Researcher: How does an antibody grip a helical surface where acidic side chains surround small nonpolar patches? The target is the lactose-specific EIIA component of the Enterococcus PTS system.

Target sequence: MMGFQIIGVAGDAFDYFFEGARLYLTDEKEAAEESIKAGQALLAQVHTLQTKLIQAEANEEEVPYSVIMSHAQDHLTIAISWGRYCELLLQGGNVHA

Starting antibody Fv: VH: EVQLEQSGAELMKPGASVKISCKATGYTKKTYYMEWIKQRPGHSLEWIGEIFSQIQEAYYNEKVKGKVTFTADASSNTAYMQLSSLTSEDSAVYYCARTDPTHEYWGQGTTLTVSS VL: DIELTQSPATLSVTPGDSVSLSCRASQSVRKKVHWYQQKSHESPRLLIKYAKKLDSGIPSRFSGSGSGTDFTLSINSVETEDFGVYFCQQRDSKPKTFGGGTKLDIK

A model of the two together, with the target as the first chain:
């Protein structure tokens, strides 16, 4: 079911972003960048699924709603937010170069 | 501790195909990059490419385009590299390597010999 | 592709000597260079990550330095177990190319 797939991949993305932030804060910036890139790759996969849902709704197709799908969107939002936070961390480091 | 175990040595004829496996044991994330490296006798290491296991996204060095295919099976923690249309230039030791931001693990190597 | 040039190709030393191995990239790879040791008939062993971070379990006589295009692996007081071939690898862009190697031999 797509909802569980989204939860799993978004959760993995969040874990990579969280570890990336941790590495950055402990001055391991190259390892942090690698972790953040892995999170971004996972997030891109989930974004493809989300785009399909948006296209279906725009084309007036029936889009399934469920508690699991709503929960999956929450996980995705958390992962996206942490991804943006990690981008700020990397920009801050590069500004001081 | 993560350990990578590769399948055994292969003796093949030109034109055949071969599939080399790389199985991870120990604690490991299900979502990982597996990299593949070639080393011909007396030569340096050549990076062949990588696969992101869960999403099956692969990047191949242009030098191996059309010759190599990567797959990964998350349920068995095993990654595979298939080489097709073998020639003597494919004779080498092939390594798998799993990388995360702070750790890197290498397999023991698989020797491929292609003889006419 | 980013080319890595290692020099010298072979370096002969006596145990106890200190040595430096050079790796030059054809364009900036920032600090994304790893160093490996390979002994005969073995898989490569990671020594240094990201130009200067020692991998777990690697003796402190190994050190790395550099950024951009010029990188150095240093071994302070070479031991007999250190003889073998040393490779650098850039990980800044794909393909993640390796250098040609430096062979460290006993004099």
């Amino acid at each position: 079911m797509m909802g569980f797939q989204i939860i799993g991949v978004a959760g993995d993305a969040f874990d990579y972003f969280f570890e990336g932030a941790r590495l950055y804060l402990t001055d391991e910036k190259e390892a942090a960048e690698e972790s953040i890139k892995a999170g971004q790759a996972l997030l891109a996969q989930v974004h493809t699924l989300q785009t399909k849902l948006i296209q279906a709704e725009a084309n007036e197709e029936e889009v399934p709603y469920s508690v699991i799908m709503s929960h999956a969107q929450d996980h995705l939002t958390i992962a996206i937010s942490w991804g943006r936070y990690c981008e700020l961390l990397l920009q801050g480091g590069n500004v001081h170069a | 501790e993560v350990q990578l175990e590769q399948s055994g040595a292969e003796l093949m004829k030109p034109g055949a195909s071969v599939k080399i496996s790389c199985k991870a044991t120990g604690y490991t994330k299900k979502t990982y990059y597996m990299e593949w490296i070639k080393q011909r006798p007396g030569h340096s290491l050549e990076w062949i490419g990588e696969i992101f296991s869960q999403i099956q996204e692969a990047y191949y060095n242009e030098k191996v385009k059309g010759k190599v295919t990567f797959t990964a099976d998350a349920s068995s923690n095993t990654a595979y590299m298939q080489l097709s249309s073998l020639t003597s230039e494919d004779s080498a030791v092939y390594y798998c390597a799993r990388t995360d931001p702070t750790h890197e693990y290498w397999g023991q190597g698989t020797t491929l010999t292609v003889s006419s | 592709d980013i080319e890595l040039t290692q020099s010298p190709a072979t370096l002969s030393v006596t145990p106890g000597d200190s040595v430096s191995l050079s790796c030059r990239a054809s364009q900036s790879v920032r600090k994304k260079v790893h160093w490996y040791q390979q002994k005969s008939h073995e898989s490569p062993r990671l020594l240094i990550k990201y130009a200067k971070k020692l991998d777990s379990g690697i003796p402190s006589r190994f050190s790395g330095s550099g950024s951009g295009t010029d990188f150095t692996l240093s071994i302070n007081s070479v031991e007999t177990e250190d003889f073998g071939v040393y490779f650098c690898q850039q990980r800044d862009s794909k393909p993640k190319t390796f250098g040609g190697g430096t062979k460290l031999d006993i004099k």

Modeller: It has to accommodate those charges while covering the patches. Every structure, gain, loss and neutral effect here is computed rather than measured. Numbering is sequential along each chain; binder residues carry VH or VL, and all others are the target's.

Researcher: Take the starting design as the current lead. What about VH isoleucine 55 to threonine with VH proline 101 to alanine?

Modeller: That scores far below it. VH Ile55 rests against Gln45, and VH Pro101 against target Ala31, Glu34 and Ser35. Smaller side chains may sacrifice that packing, but the design has no reliable binding geometry to inspect.

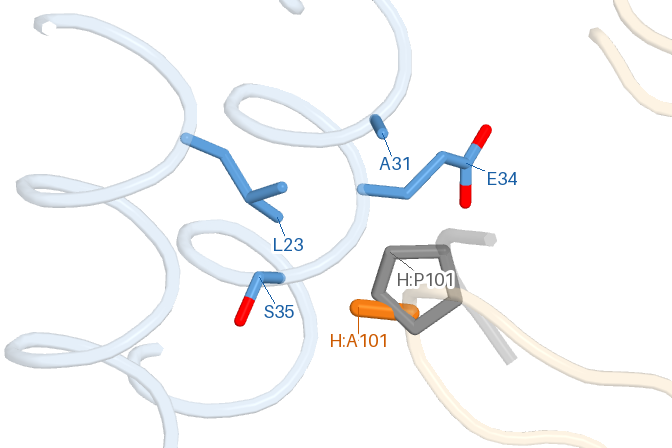
VH proline 101 to alanine near target Ala31, Glu34 and Ser35, with the old side chain gray, the new orange and target residues blue. Only one of the repeated predictions is pictured each time, with dashes for its possible hydrogen bonds; the text counts only contacts that most of the models share.

Researcher: VH isoleucine 55 to tyrosine, with VL lysine 32 to asparagine?

Modeller: A large predicted loss. The edits put a bulky ring beside Gln45 and remove the charge that pairs with Glu33. The antibody's placement becomes uncertain, and either could be responsible.

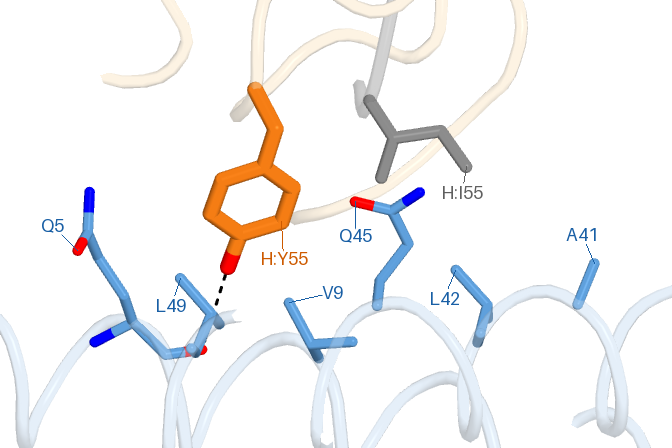
VH isoleucine 55 to tyrosine near target Ala41, Leu42 and Gln45.

Researcher: VH threonine 31 to glycine and VL tyrosine 50 to leucine?

Modeller: The design is predicted to bind far worse. VH Thr31 hydrogen-bonds to Asp12 and touches Leu42, while VL Tyr50 covers Glu30 and target Ala31. Added flexibility or the missing ring might matter, though no dependable complex emerges.

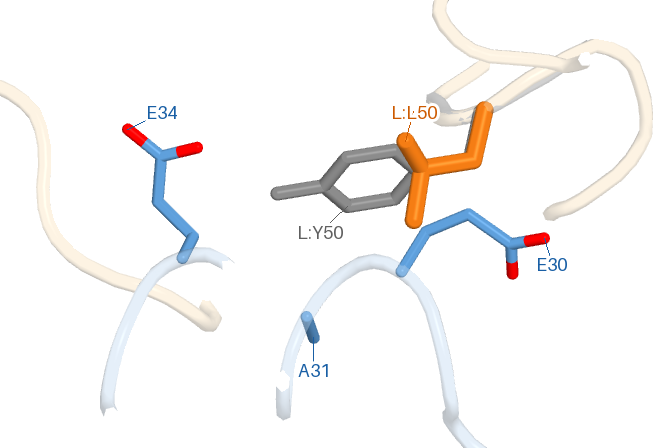
VL tyrosine 50 to leucine, laid onto the earlier design's pose, near target Glu30, Ala31 and Glu34.

Researcher: What about VH threonine 31 to lysine with VH tyrosine 33 to isoleucine?

Modeller: It scores far below the current lead. Lysine could complement Asp12 but may be too long here, and the ring of VH Tyr33, which grazes Ala38 and Ala41, is gone. The new contacts are unresolved.

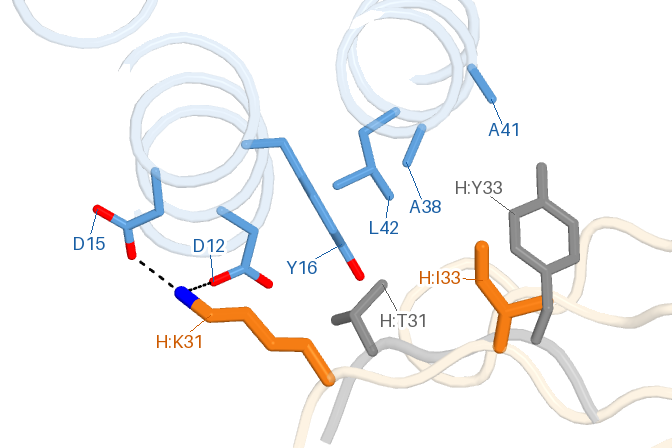
VH threonine 31 to lysine and VH tyrosine 33 to isoleucine near target Asp12, Tyr16 and Ala38.

Researcher: VH phenylalanine 52 to tryptophan, VH proline 101 to leucine and VL lysine 53 to tyrosine?

Modeller: Together they are predicted to destabilize the complex greatly. They enlarge the ring against Ala41 and Leu42, replace a compact proline and remove a salt bridge to Glu28. Crowding is plausible, but no trustworthy geometry confirms it.

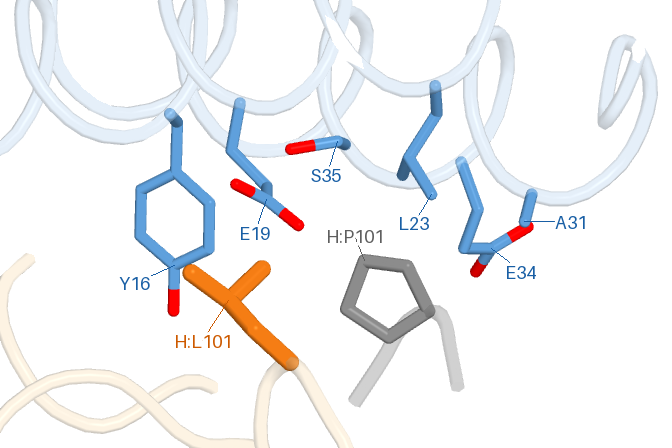
VH proline 101 to leucine, laid onto the earlier design's pose, near target Ala31, Glu34 and Ser35.

Researcher: VH threonine 31 to alanine with VL lysine 32 to arginine?

Modeller: A predicted gain, and this becomes the current lead. VH Ala31 trades the Asp12 hydrogen bond for packing, keeping its Leu42 contact and backbone hydrogen bond to Tyr16. VL Lys32 pairs with Glu33 but sits near positive Lys37; arginine bridges both Glu33 and Glu34 and touches Glu30. Its broader charged group may suit that cluster. VH Pro101 also gains contact with Tyr16.

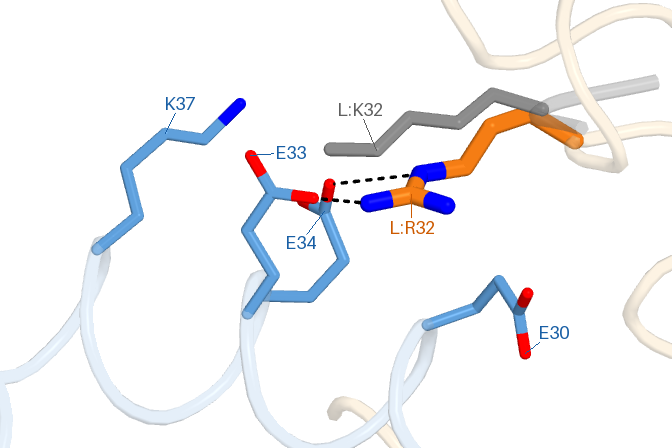
VL lysine 32 to arginine near target Glu30, Glu33, Glu34 and Lys37.

Researcher: VH tyrosine 32 to lysine and VL arginine 32 to isoleucine?

Modeller: That design scores far below the current lead. Isoleucine cannot make those two salt bridges, and the VH ring brushing Tyr16 disappears. With the docking uncertain, the cause stays open.

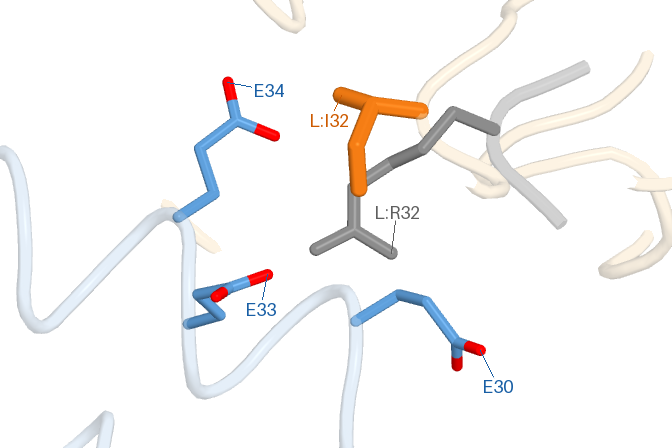
VL arginine 32 to isoleucine near target Glu30, Glu33 and Glu34.

Researcher: VH glutamine 54 to tyrosine with VL lysine 53 to asparagine?

Modeller: It is predicted to bind worse. VH Tyr54 keeps glutamine's contact with Val9 but loses Leu42, while VL position 53 only skims Glu28 either way. VH Pro101 leaves Tyr16, and new contacts from VH Lys29 and VH Ala31 apparently do not compensate.

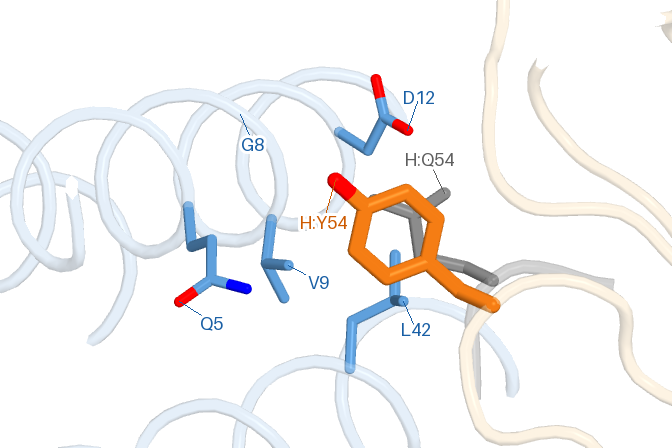
VH glutamine 54 to tyrosine near target Val9, Asp12 and Leu42.

Researcher: VH lysine 30 to arginine, VH aspartate 100 to serine and VL arginine 32 to phenylalanine?

Modeller: This scores above the current lead and replaces it. Where lysine hardly reaches Asp12, VH Arg30 forms a salt bridge and also hydrogen-bonds to the Gly8 backbone. VH Ser100 gives up a faint Tyr16 contact but removes a negative charge near an acidic target. VL Phe32 lies against Glu30 and Glu34, without arginine's salt bridges. VH Lys29 and VH Phe52 take over Tyr16 from VH Pro101. The Asp12 anchor may help, though no edit is isolated.

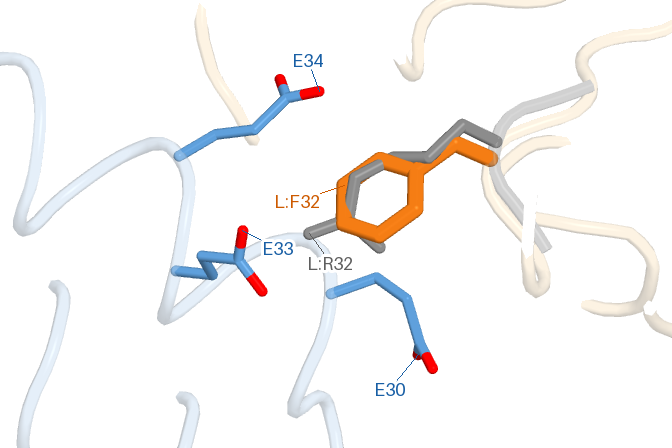
VL arginine 32 to phenylalanine near target Glu30, Glu33 and Glu34.

Researcher: VH arginine 30 to leucine and VH isoleucine 55 to valine?

Modeller: They bring a predicted loss. Leucine gives up both polar links, and valine keeps Gln45 but no longer reaches Ala41. VH Phe52 also loses Tyr16 and Ala38, suggesting a looser fit.

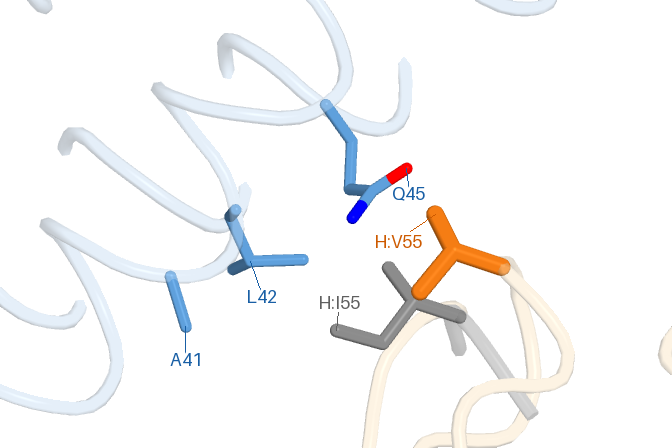
VH isoleucine 55 to valine near target Ala41, Leu42 and Gln45.

Researcher: VH glutamine 54 to valine with VH glutamate 57 to glutamine?

Modeller: The pair is predicted to stabilize the complex, making this the current lead. Contacts do not explain it: VH Val54 exchanges packing against Val9 and Leu42 for glancing contact with Val9 and Asp12, and VH Gln57 only begins to brush Ala41. Shedding another negative charge may help.

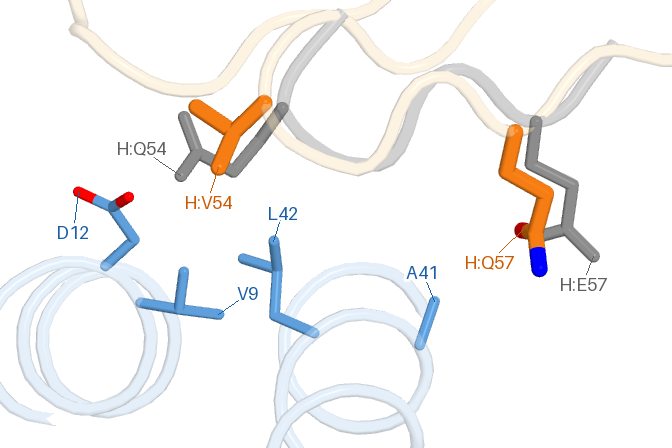
VH glutamine 54 to valine and VH glutamate 57 to glutamine near target Val9, Asp12 and Ala41.

Researcher: VH lysine 29 to arginine and VH serine 100 to leucine?

Modeller: The design scores about level, so the current lead stays. VH Arg29 keeps Tyr16 and adds a salt bridge to Glu19, and VH Leu100 grazes Tyr16. However, VH Arg30 loses its Gly8 hydrogen bond, perhaps offsetting those additions.

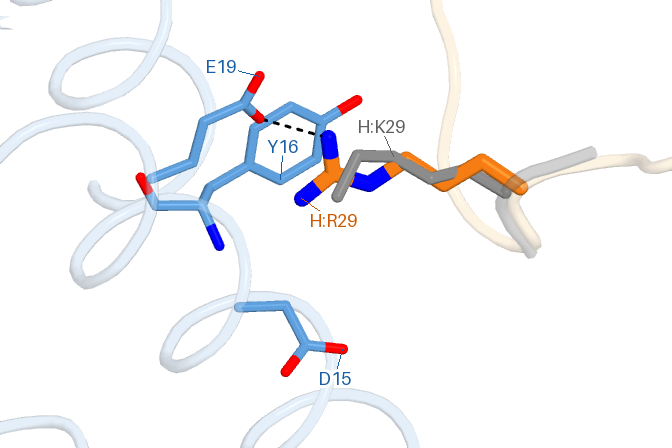
VH lysine 29 to arginine near target Asp15, Tyr16 and Glu19.

Researcher: VH arginine 30 to lysine with VH phenylalanine 52 to asparagine?

Modeller: The predicted loss is large. Lysine keeps the charge but scarcely reaches Asp12. Asparagine just brushes Leu42, whereas phenylalanine spans Tyr16, Ala38, Ala41 and Leu42. A polar anchor and a hydrophobic one seem to go together.

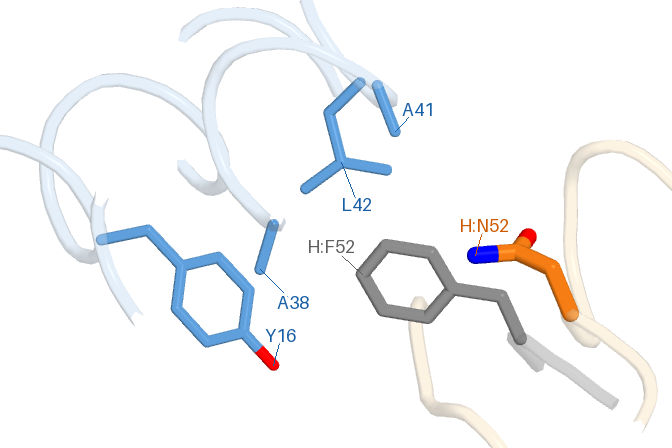
VH phenylalanine 52 to asparagine near target Tyr16, Ala38, Ala41 and Leu42.

Researcher: VH glutamine 56 to arginine, VH serine 100 to leucine and VH histidine 103 to glutamate?

Modeller: There is little predicted change, and none is kept. VH positions 56 and 103 make no lasting contact before or after, which may explain their tolerance. VH Leu100 again grazes Tyr16, and the Gly8 hydrogen bond again disappears.

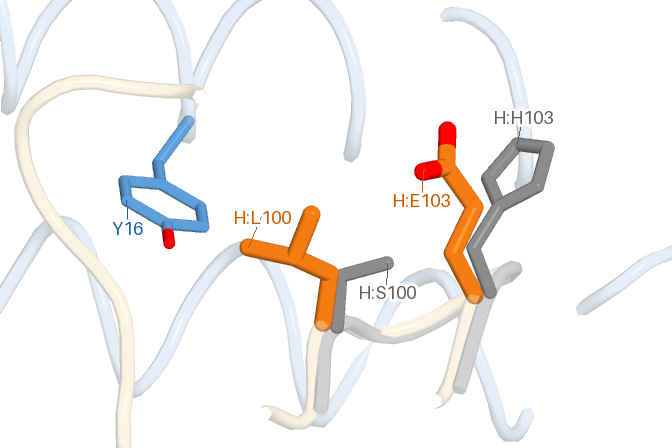
VH serine 100 to leucine and VH histidine 103 to glutamate, with target Tyr16.

Researcher: VH lysine 29 to serine, VH valine 54 to arginine and VL phenylalanine 32 to tyrosine?

Modeller: That scores below the current lead. VH Arg54 gains a salt bridge to Asp12, and VL Tyr32 a hydrogen bond to Glu33. But VH Ser29 leaves Tyr16, and VH Arg30 loses its bonds to Asp12 and Gly8. The two arginines may compete for one carboxylate.

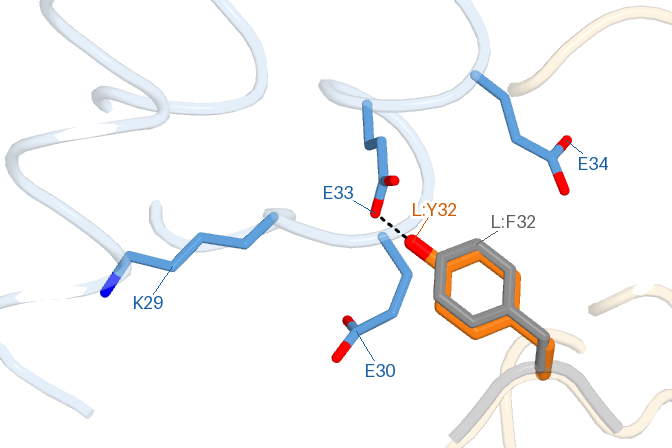
VL phenylalanine 32 to tyrosine near target Glu30, Glu33 and Glu34.

Researcher: VH tyrosine 33 to isoleucine with VL arginine 30 to asparagine?

Modeller: It is predicted to bind far worse. Asparagine cannot keep the salt bridge to Glu33, and the antibody has no convincing placement. Both designs containing VH Ile33 fare badly, so the tyrosine may matter more than its light contacts suggest.

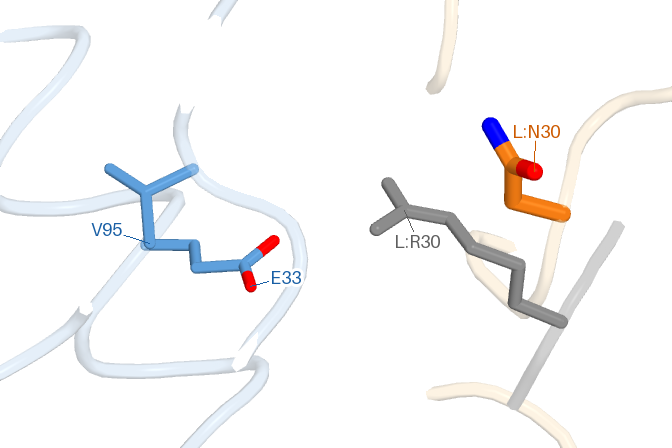
VL arginine 30 to asparagine near target Glu33 and Val95.

Researcher: Which design is best overall?

Modeller: The current lead, carrying VH Arg30, VH Ala31, VH Val54, VH Gln57, VH Ser100 and VL Phe32. It is predicted to bind far better than the start, with moderate confidence in its interface.

Final sequences: VH: EVQLEQSGAELMKPGASVKISCKATGYTKRAYYMEWIKQRPGHSLEWIGEIFSVIQQAYYNEKVKGKVTFTADASSNTAYMQLSSLTSEDSAVYYCARTSPTHEYWGQGTTLTVSS VL: DIELTQSPATLSVTPGDSVSLSCRASQSVRKFVHWYQQKSHESPRLLIKYAKKLDSGIPSRFSGSGSGTDFTLSINSVETEDFGVYFCQQRDSKPKTFGGGTKLDIK

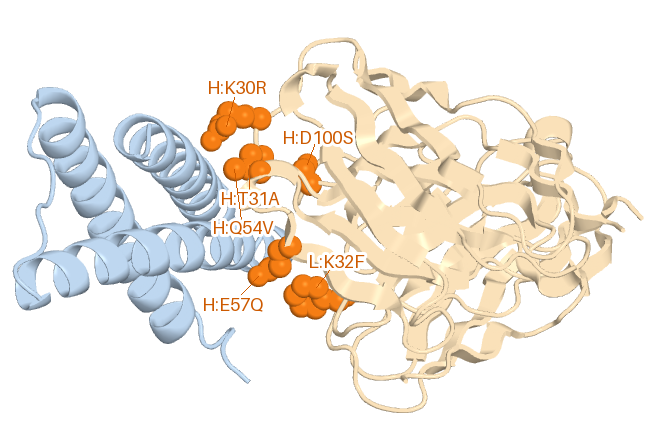
The whole final complex, target pale blue and binder pale orange, with side chains that differ from the start as orange spheres.

Researcher: What does this target want from a binder?

Modeller: The predictions favor VH Arg30 reaching Asp12 and Gly8, a small VH Ala31 beside it, and VH Phe52 covering the nonpolar patch around Tyr16 and Leu42. VH Ile55, VH Pro101 and VH Thr102 extend the packing. Along the glutamate-rich stretch, they favor the rings of VL Phe32 and VL Tyr50, flanked by positive VL Arg30 and VL Lys53 pairing with Glu33 and Glu28.

They argue against resizing VH positions 52, 55 and 101, stripping interface rings, or sending a second arginine toward Asp12. Because every design combines edits, each of these preferences remains an inference.